A tryptophan, set on a helix among charged neighbors, marks the site we are studying on an anti-sigma factor from Pseudomonadota.

The target: MSKNAIALEVSQDEALVLFEWLAELDSNNSGPADGSAEQKVLWKLEGQLERLLVEPLESDYQQLVEEARRNVLATS

The starting nanobody: QVQLQESGGGLVQPGGSLRLSCAASGSTSGIRIMGWYRQAPGKQREQVATITRSGEEDYADSVKGRFTISRDNAKNTVYLQMNSLKPEDTAVYYCNAVTYLPGGGGTESWGQGTQVTVSS

Folding the sequences together gives this model.
């Protein structure tokens, strides 16, 4: 771990929306080029989300993501 | 759709070492997390170590400093190097893979397990 790490803060809902969007990028082959620095950084972010989030393993994951999207859009 | 095959288990004396391997086959392109879990007789299955596609590792407290997980993405294979083994490490060790797909969330696959026995 780098000694100069930067911590970012997002809500639970924001994390779920981000997680799903990153999965879409990967699935659609729309993310950064293979072997790029950008891909390496995004995969690191994905890995952290995968470790922290339990919702992707829940049977109602799709409903939880849709609720999260609504909550994020309602926040001003 | 993902098949996992463990190898490397066996009988070893306390203080000894073993290296477990787990190869994934089938629909492997969506695998994000691979890892090792263990279950001793009469106990619940517990996480031992996991590793993400980017190489981020997580360990149970009971194995930190003694076990090292590693992963070869090109071979879809995860390894567990177990050093300084203790009798309490005796268990069936299971390989696990988690696939994440958009809209569908996570799906787990499990191997059949490999026995590790640490006994004098």
């Amino acid at each position: 771990m780098s000694k100069n790490a930067i911590a970012l803060e997002v809500s639970q809902d924001e994390a779920l929306v981000l997680f799903e969007w990153l999965a879409e990028l990967d699935s659609n082959n729309s993310g950064p080029a293979d072997g790029s620095a950008e891909q390496k950084v995004l995969w690191k972010l994905e890995g952290q989300l995968e470790r922290l989030l339990v919702e992707p393993l829940e049977s109602d994951y799709q409903q939880l993501v849709e609720e999260a999207r609504r909550n994020v859009l309602a926040t001003s | 759709q993902v098949q996992l095959q463990e190898s490397g288990g066996g009988l070893v004396q306390p203080g000894g070492s073993l290296r477990l391997s787990c190869a994934a086959s089938g629909s492997t392109s969506g695998i994000r997390i691979m890892g090792w879990y263990r279950q001793a007789p009469g106990k619940q299955r517990e996480q031992v170590a996991t590793i993400t596609r980017s190489g981020e590792e997580d360990y149970a407290d009971s194995v930190k400093g003694r076990f090292t997980i590693s992963r070869d993405n090109a071979k879809n294979t995860v390894y567990l190097q177990m050093n300084s083994l203790k009798p309490e490490d005796t268990a069936v060790y299971y390989c696990n893979a988690v696939t994440y797909l958009p809209g569908g969330g996570g799906t787990e696959s499990w191997g059949q397990g490999t026995q590790v026995t640490v006994s004098s």

Every structure and outcome here comes from computational prediction of the interface, with nothing measured. Positions run sequentially along each chain, without antibody numbering. Each design mutates the baseline, our best binder so far, in its binding loops, CDR1 to CDR3.

## Position 52

Binder T52, in CDR2, rests against target G47. Does T to D at position 52 make a worse binder? No, it is predicted to be better, and becomes the baseline. The aspartate forms a salt bridge with target R51, and this pairing of opposite charges probably explains the gain.

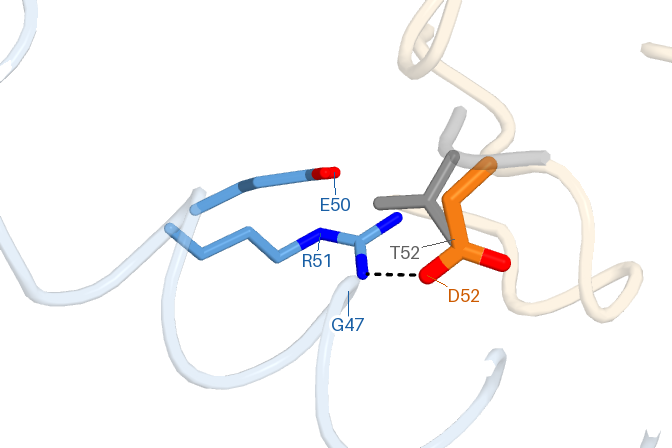
T to D at position 52, old side chain gray and new orange, with target G47, E50 and R51 in blue. Here and below, any dashes link polar atoms that lie close in one sampled model; some don't hold up in repeat predictions, and the text doesn't count them.

## Positions 54, 103 and 107

Now take S to F at position 54, G to K at 103 and T to W at 107. The serine lies against target W43 and K44, the glycine backbone hydrogen-bonds to E20, and the threonine grazes L57. Is binding damaged? Yes, predicted binding suffers badly, and we keep the baseline. No reliable pose emerges, so crowding by three larger side chains is only a guess.

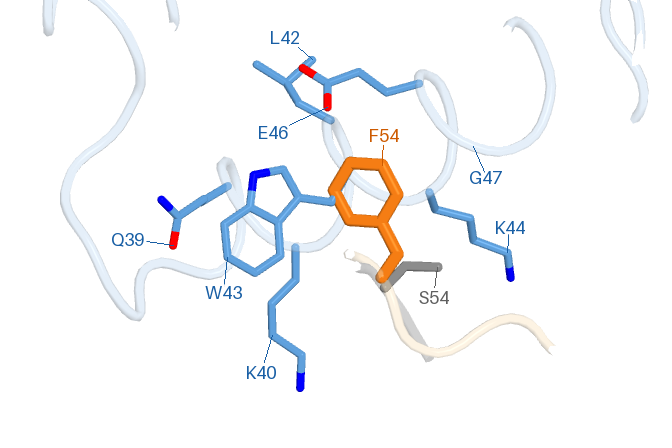
S to F at position 54, overlaid on the baseline pose, with target W43 and K44.

## Positions 104 and 106

Binder G104 brushes target Y61, while binder G106 shares a backbone hydrogen bond with target P56. Can we order G to I at position 104 with G to A at 106 without losing binding? Yes, predicted binding improves greatly, and both carry forward. Those contacts persist, and binder R32 now also packs against target E46. Perhaps replacing flexible glycines steadies CDR3.

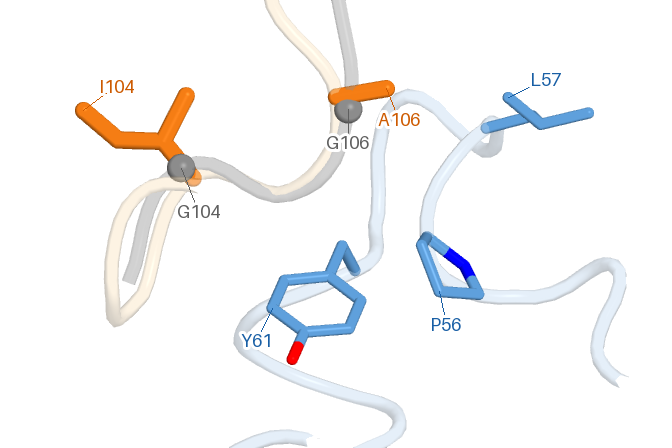
G to I at position 104 and G to A at 106, with target P56, L57 and Y61.

## Positions 100, 101 and 103

Consider Y to L at position 100, L to I at 101 and G to P at 103. The tyrosine sits against target F19, E50 and P56, the leucine skims Y61, and the glycine bonds to E20. Is binding preserved? No, it is predicted to fall, so the baseline stands. Binder L100 meets target F19 and A23 but leaves E50 and P56, and proline, lacking an amide hydrogen, loses the E20 bond. Either loss could outweigh contacts gained elsewhere.

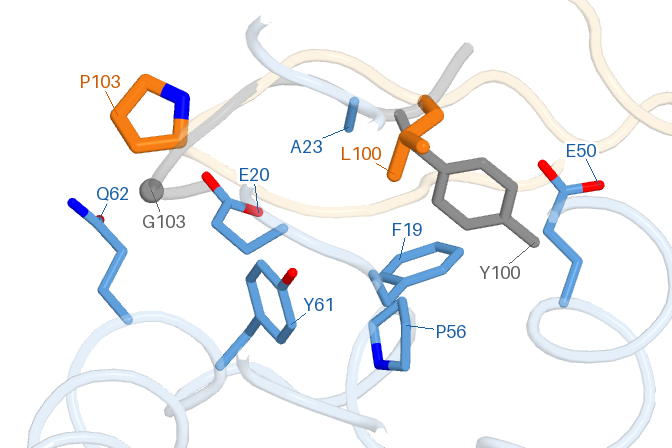
Y to L at position 100 and G to P at 103, with target F19, E20, E50 and P56.

## Positions 30 and 105

Two binder glycines make only glancing contact, G30 with target D26 and G105 with target P56 and Y61. Do G to S at position 30 and G to R at 105 destabilize the association? Yes, the modelled complex is less stable, and neither is kept. The serine has no lasting contact, while the arginine bonds to the target's L57 backbone and meets E58 and S59. Binder R32 stops packing against target E46, but the contacts offer no clear explanation.

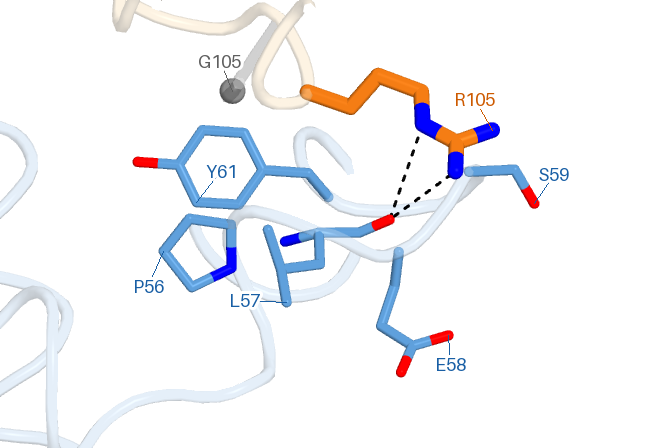
G to R at position 105, with target L57, E58 and S59.

## Positions 30, 103 and 107

G to S at position 30 returns, with G to R at 103 and T to V at 107. The glycines respectively graze target D26 and bond to E20; the threonine now has no regular partner. Is this design worse? No, it is predicted to bind better, and becomes the baseline. The serine settles against target D26, the arginine keeps the E20 bond and adds packing against Q62, and the valine stays free. Either new contact may help.

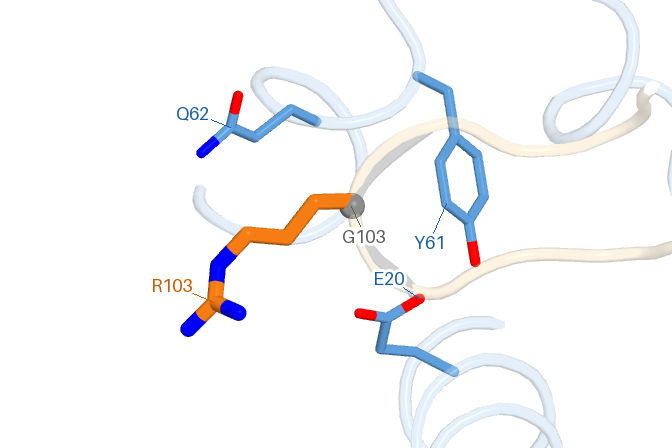
G to R at position 103, with target E20, Y61 and Q62.

## Position 106

Binder A106 bonds to target P56, backbone to backbone. Does A to G at position 106 harm binding? It does in the prediction, so alanine stays. The bond survives, which suggests that alanine helps by restricting the loop's motion, leaving less freedom to surrender on binding.

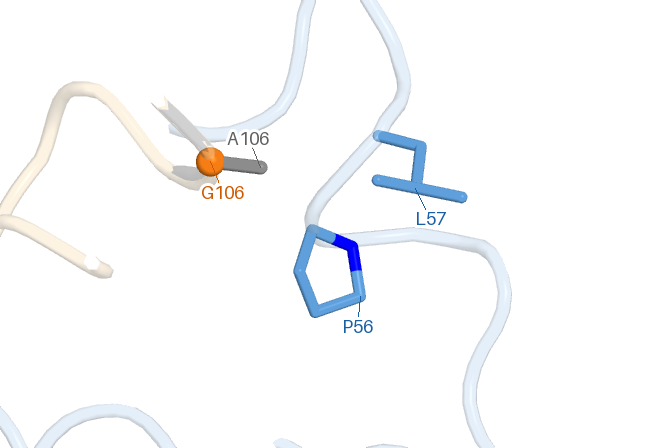
A to G at position 106, with target P56 and L57.

## Positions 33, 53 and 100

Next come I to Y at position 33, R to Y at 53 and Y to N at 100. The isoleucine brushes target E50, the arginine salt-bridges D26 and E46 while leaning on W43, and the tyrosine covers F19, E50 and P56. Could we order this without worry? No, predicted binding drops steeply, and the baseline holds. There is no trustworthy pose, though lost charge pairing and lost packing are plausible causes.

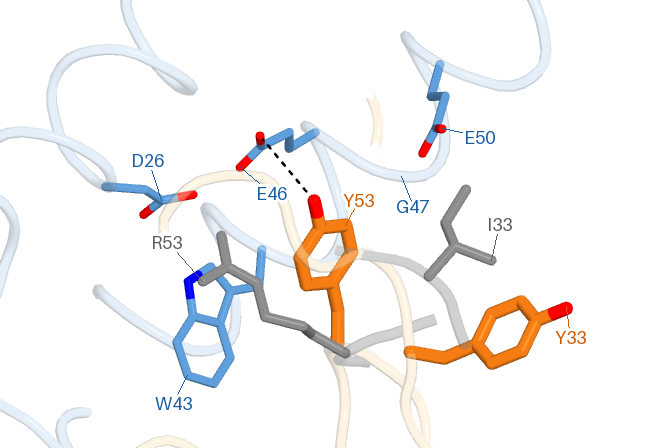
I to Y at position 33 and R to Y at 53, with target D26, W43, E46 and E50.

## Positions 100, 101 and 103 again

Try Y to R at position 100, L to I at 101 and R to F at 103. The tyrosine holds its usual patch, the leucine skims target A23 and Y61, and the arginine engages E20 and Q62. Is binding maintained? No, it is predicted to be far weaker, and we discard the design. The binder cannot be placed confidently. A charge beside nonpolar target F19 may be costly, but that mutation is not isolated.

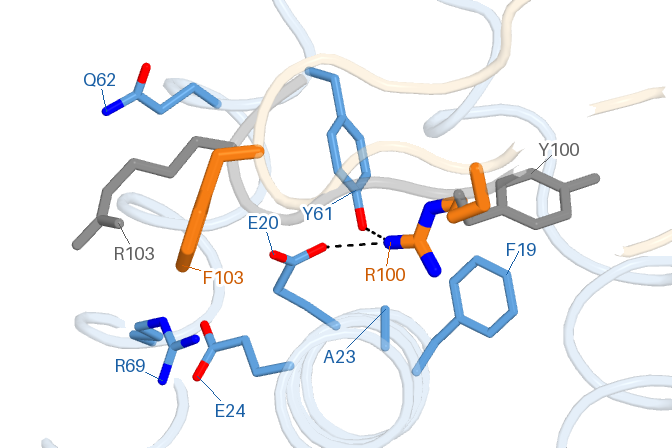
Y to R at position 100 and R to F at 103, with target F19, E20 and Q62.

## Positions 101 and 106

Binder L101 lightly touches target A23 and Y61, and binder A106 bonds to target P56. Do L to P at position 101 and A to G at 106 loosen the complex? Yes, computed stability falls, and the baseline remains. The bond persists, but proline finds no partner and binder R32 loses its packing against target E46. Glycine at 106 already hurts alone, so proline's share is unknown.

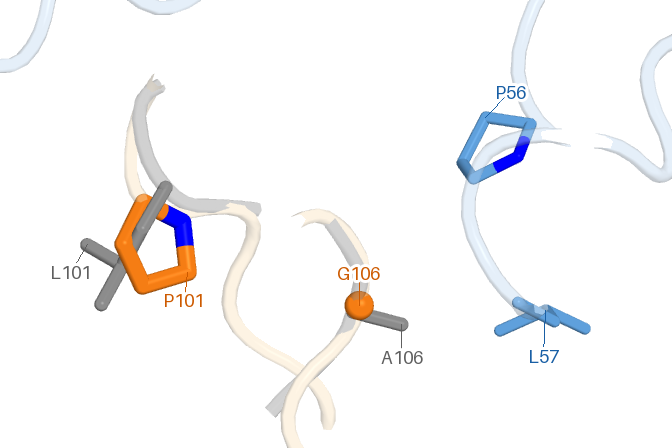
L to P at position 101 and A to G at 106, with target P56 and L57.

## Position 98

Binder V98 makes no consistent target contact. Is V to T at position 98 worse for binding? No, the prediction is about the same, and we retain valine. Threonine makes no lasting contact either, and its similar shape probably disturbs little.

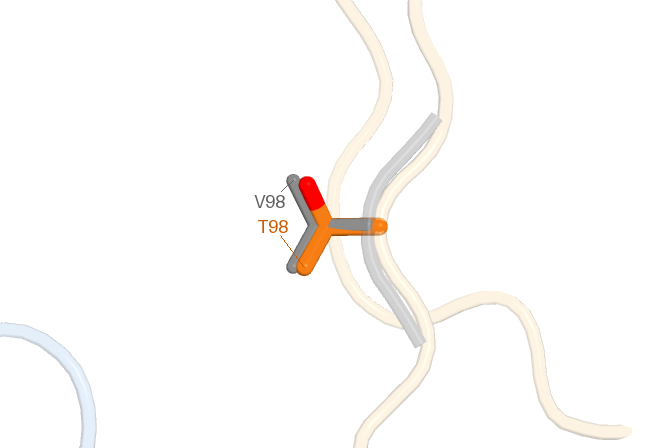
V to T at position 98, with no target residue near enough to draw.

## Positions 57, 99 and 108

What about E to A at position 57, T to S at 99 and E to P at 108? None of the original residues steadily touches the target. Does binding suffer? No, it is predicted to improve, giving a new baseline.

Only the alanine reaches the target, grazing R51. Elsewhere, binder D58 gains a salt bridge and binder E56 a backbone hydrogen bond, both to target R51, while binder S29 bonds to the target's D26 backbone. The benefit seems indirect, and we cannot assign it to one mutation.

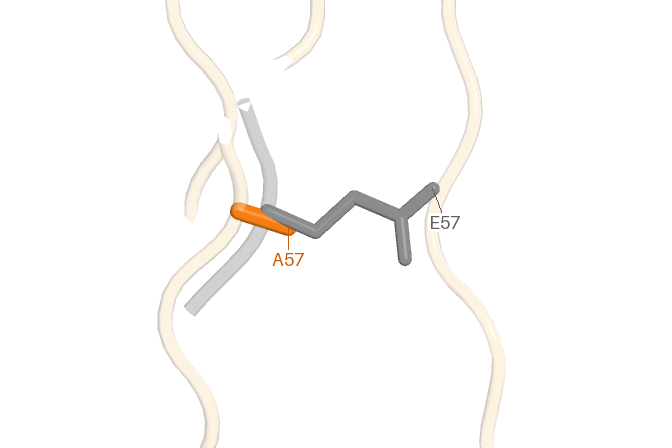
E to A at position 57, with no target residue near enough to draw.

## Positions 53, 57 and 100

Take R to P at position 53, A to L at 57 and Y to L at 100. The arginine holds target D26, E46 and W43, the alanine grazes R51, and the tyrosine meets F19, E50 and P56. Is this a safe order? No, binding is expected to fall sharply, so nothing carries forward. Without a dependable pose, we can only suspect the missing charge, the missing ring or proline's constraint on CDR2.

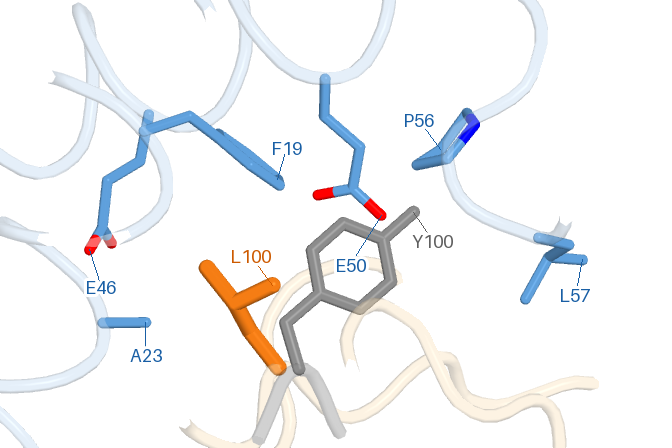
Y to L at position 100, with target F19, A23, E50 and P56.

## Positions 29, 53 and 58

Here are S to K at position 29, R to K at 53 and D to Q at 58. The serine bonds to the target's D26 backbone, the arginine pairs with D26 and E46 beside W43, and the aspartate pairs with R51. Is binding preserved? No, predicted binding is reduced, and the baseline stays.

Those polar links all disappear, as does binder E56's bond to target R51. The new residues at 29 and 58 merely brush the target, and K53 retains only its packing against target W43. Lysine apparently cannot reproduce the reach of arginine's forked tip, though any of the three mutations may contribute.

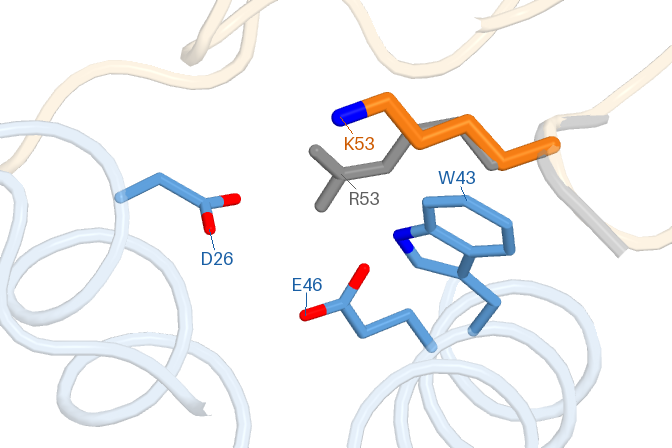
R to K at position 53, with target D26, W43 and E46.

## Positions 54, 102 and 105

Consider S to H at position 54, P to D at 102 and G to R at 105. The serine contacts target W43 and K44, the proline nestles against A23, E24 and S27, and the glycine skims P56 and Y61. Is the association less stable? Yes, far less in the prediction, and we keep the baseline. No convincing pose appears; repulsion between the aspartate and target E24 is one possibility.

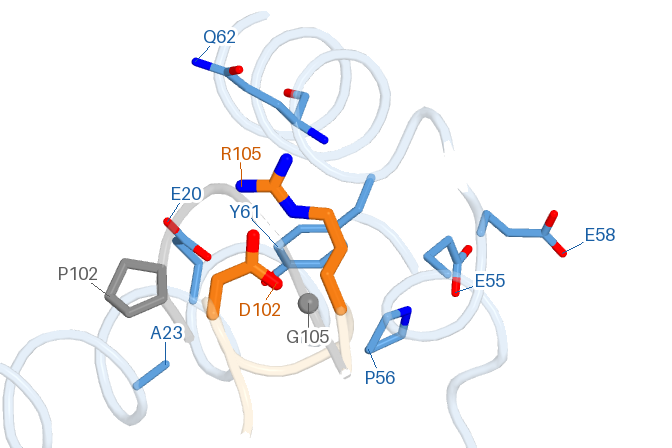
P to D at position 102 and G to R at 105, overlaid on the baseline pose, with target E20, A23, P56 and Y61.

## Position 32

Binder R32 forms salt bridges with target D26, E46 and E50. Is R to S at position 32 worse? No, predicted binding is about equal, and the baseline is unchanged. Serine only grazes target E46, but binder Y100 gains a hydrogen bond to target E50, binder D52 no longer crowds that like charge, and binder E56 packs against target R51. These adjustments may offset the lost bridges.

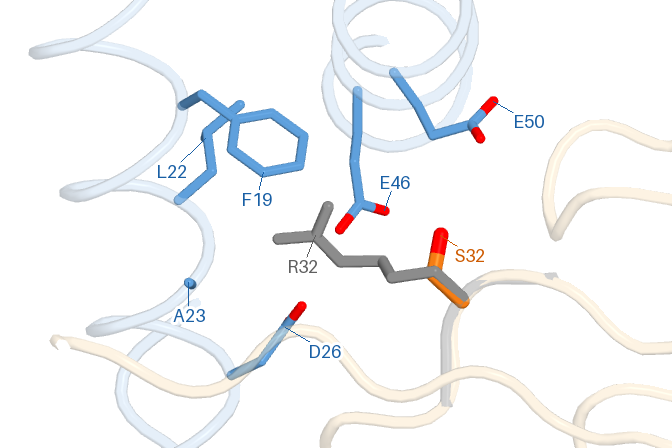
R to S at position 32, with target D26, E46 and E50.

## What the target asks of a binder

The best design overall is the baseline reached by mutating positions 57, 99 and 108, and it is predicted to bind far better than the start.

Its sequence: QVQLQESGGGLVQPGGSLRLSCAASGSTSSIRIMGWYRQAPGKQREQVATIDRSGEADYADSVKGRFTISRDNAKNTVYLQMNSLKPEDTAVYYCNAVSYLPRIGAVPSWGQGTQVTVSS

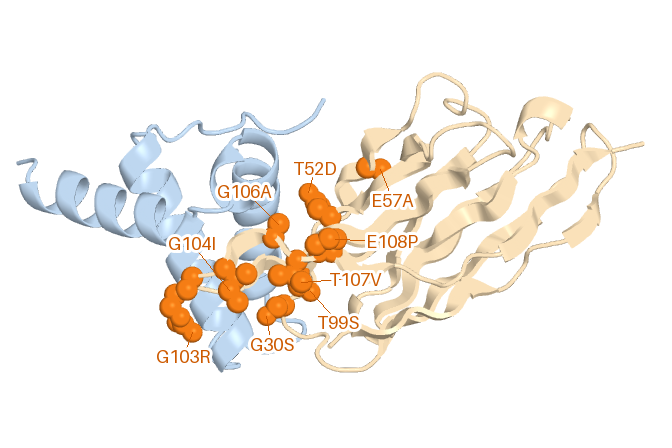
The final complex, target pale blue and binder pale orange, with side chains that differ from the start as orange spheres.

In CDR2, the predictions favor complementary charges: aspartates at 52 and 58 facing target R51, and arginine at 53 reaching target D26 and E46 beside W43. In CDR3, they favor tyrosine at 100 against target F19, E50 and P56, proline at 102 against the helix, a backbone at 103 that can bond to target E20, and alanine over glycine at 106. Among these, only positions 52 and 106 are tested alone; the rest are inferred from combined mutations and contacts.

The predictions disfavor designs that replace binder R53 or Y100, put a bulky ring at 54 or add arginine at 105. Binder R32, for all its salt bridges, can give way to serine with little predicted change, so a well-connected residue is not always an essential one.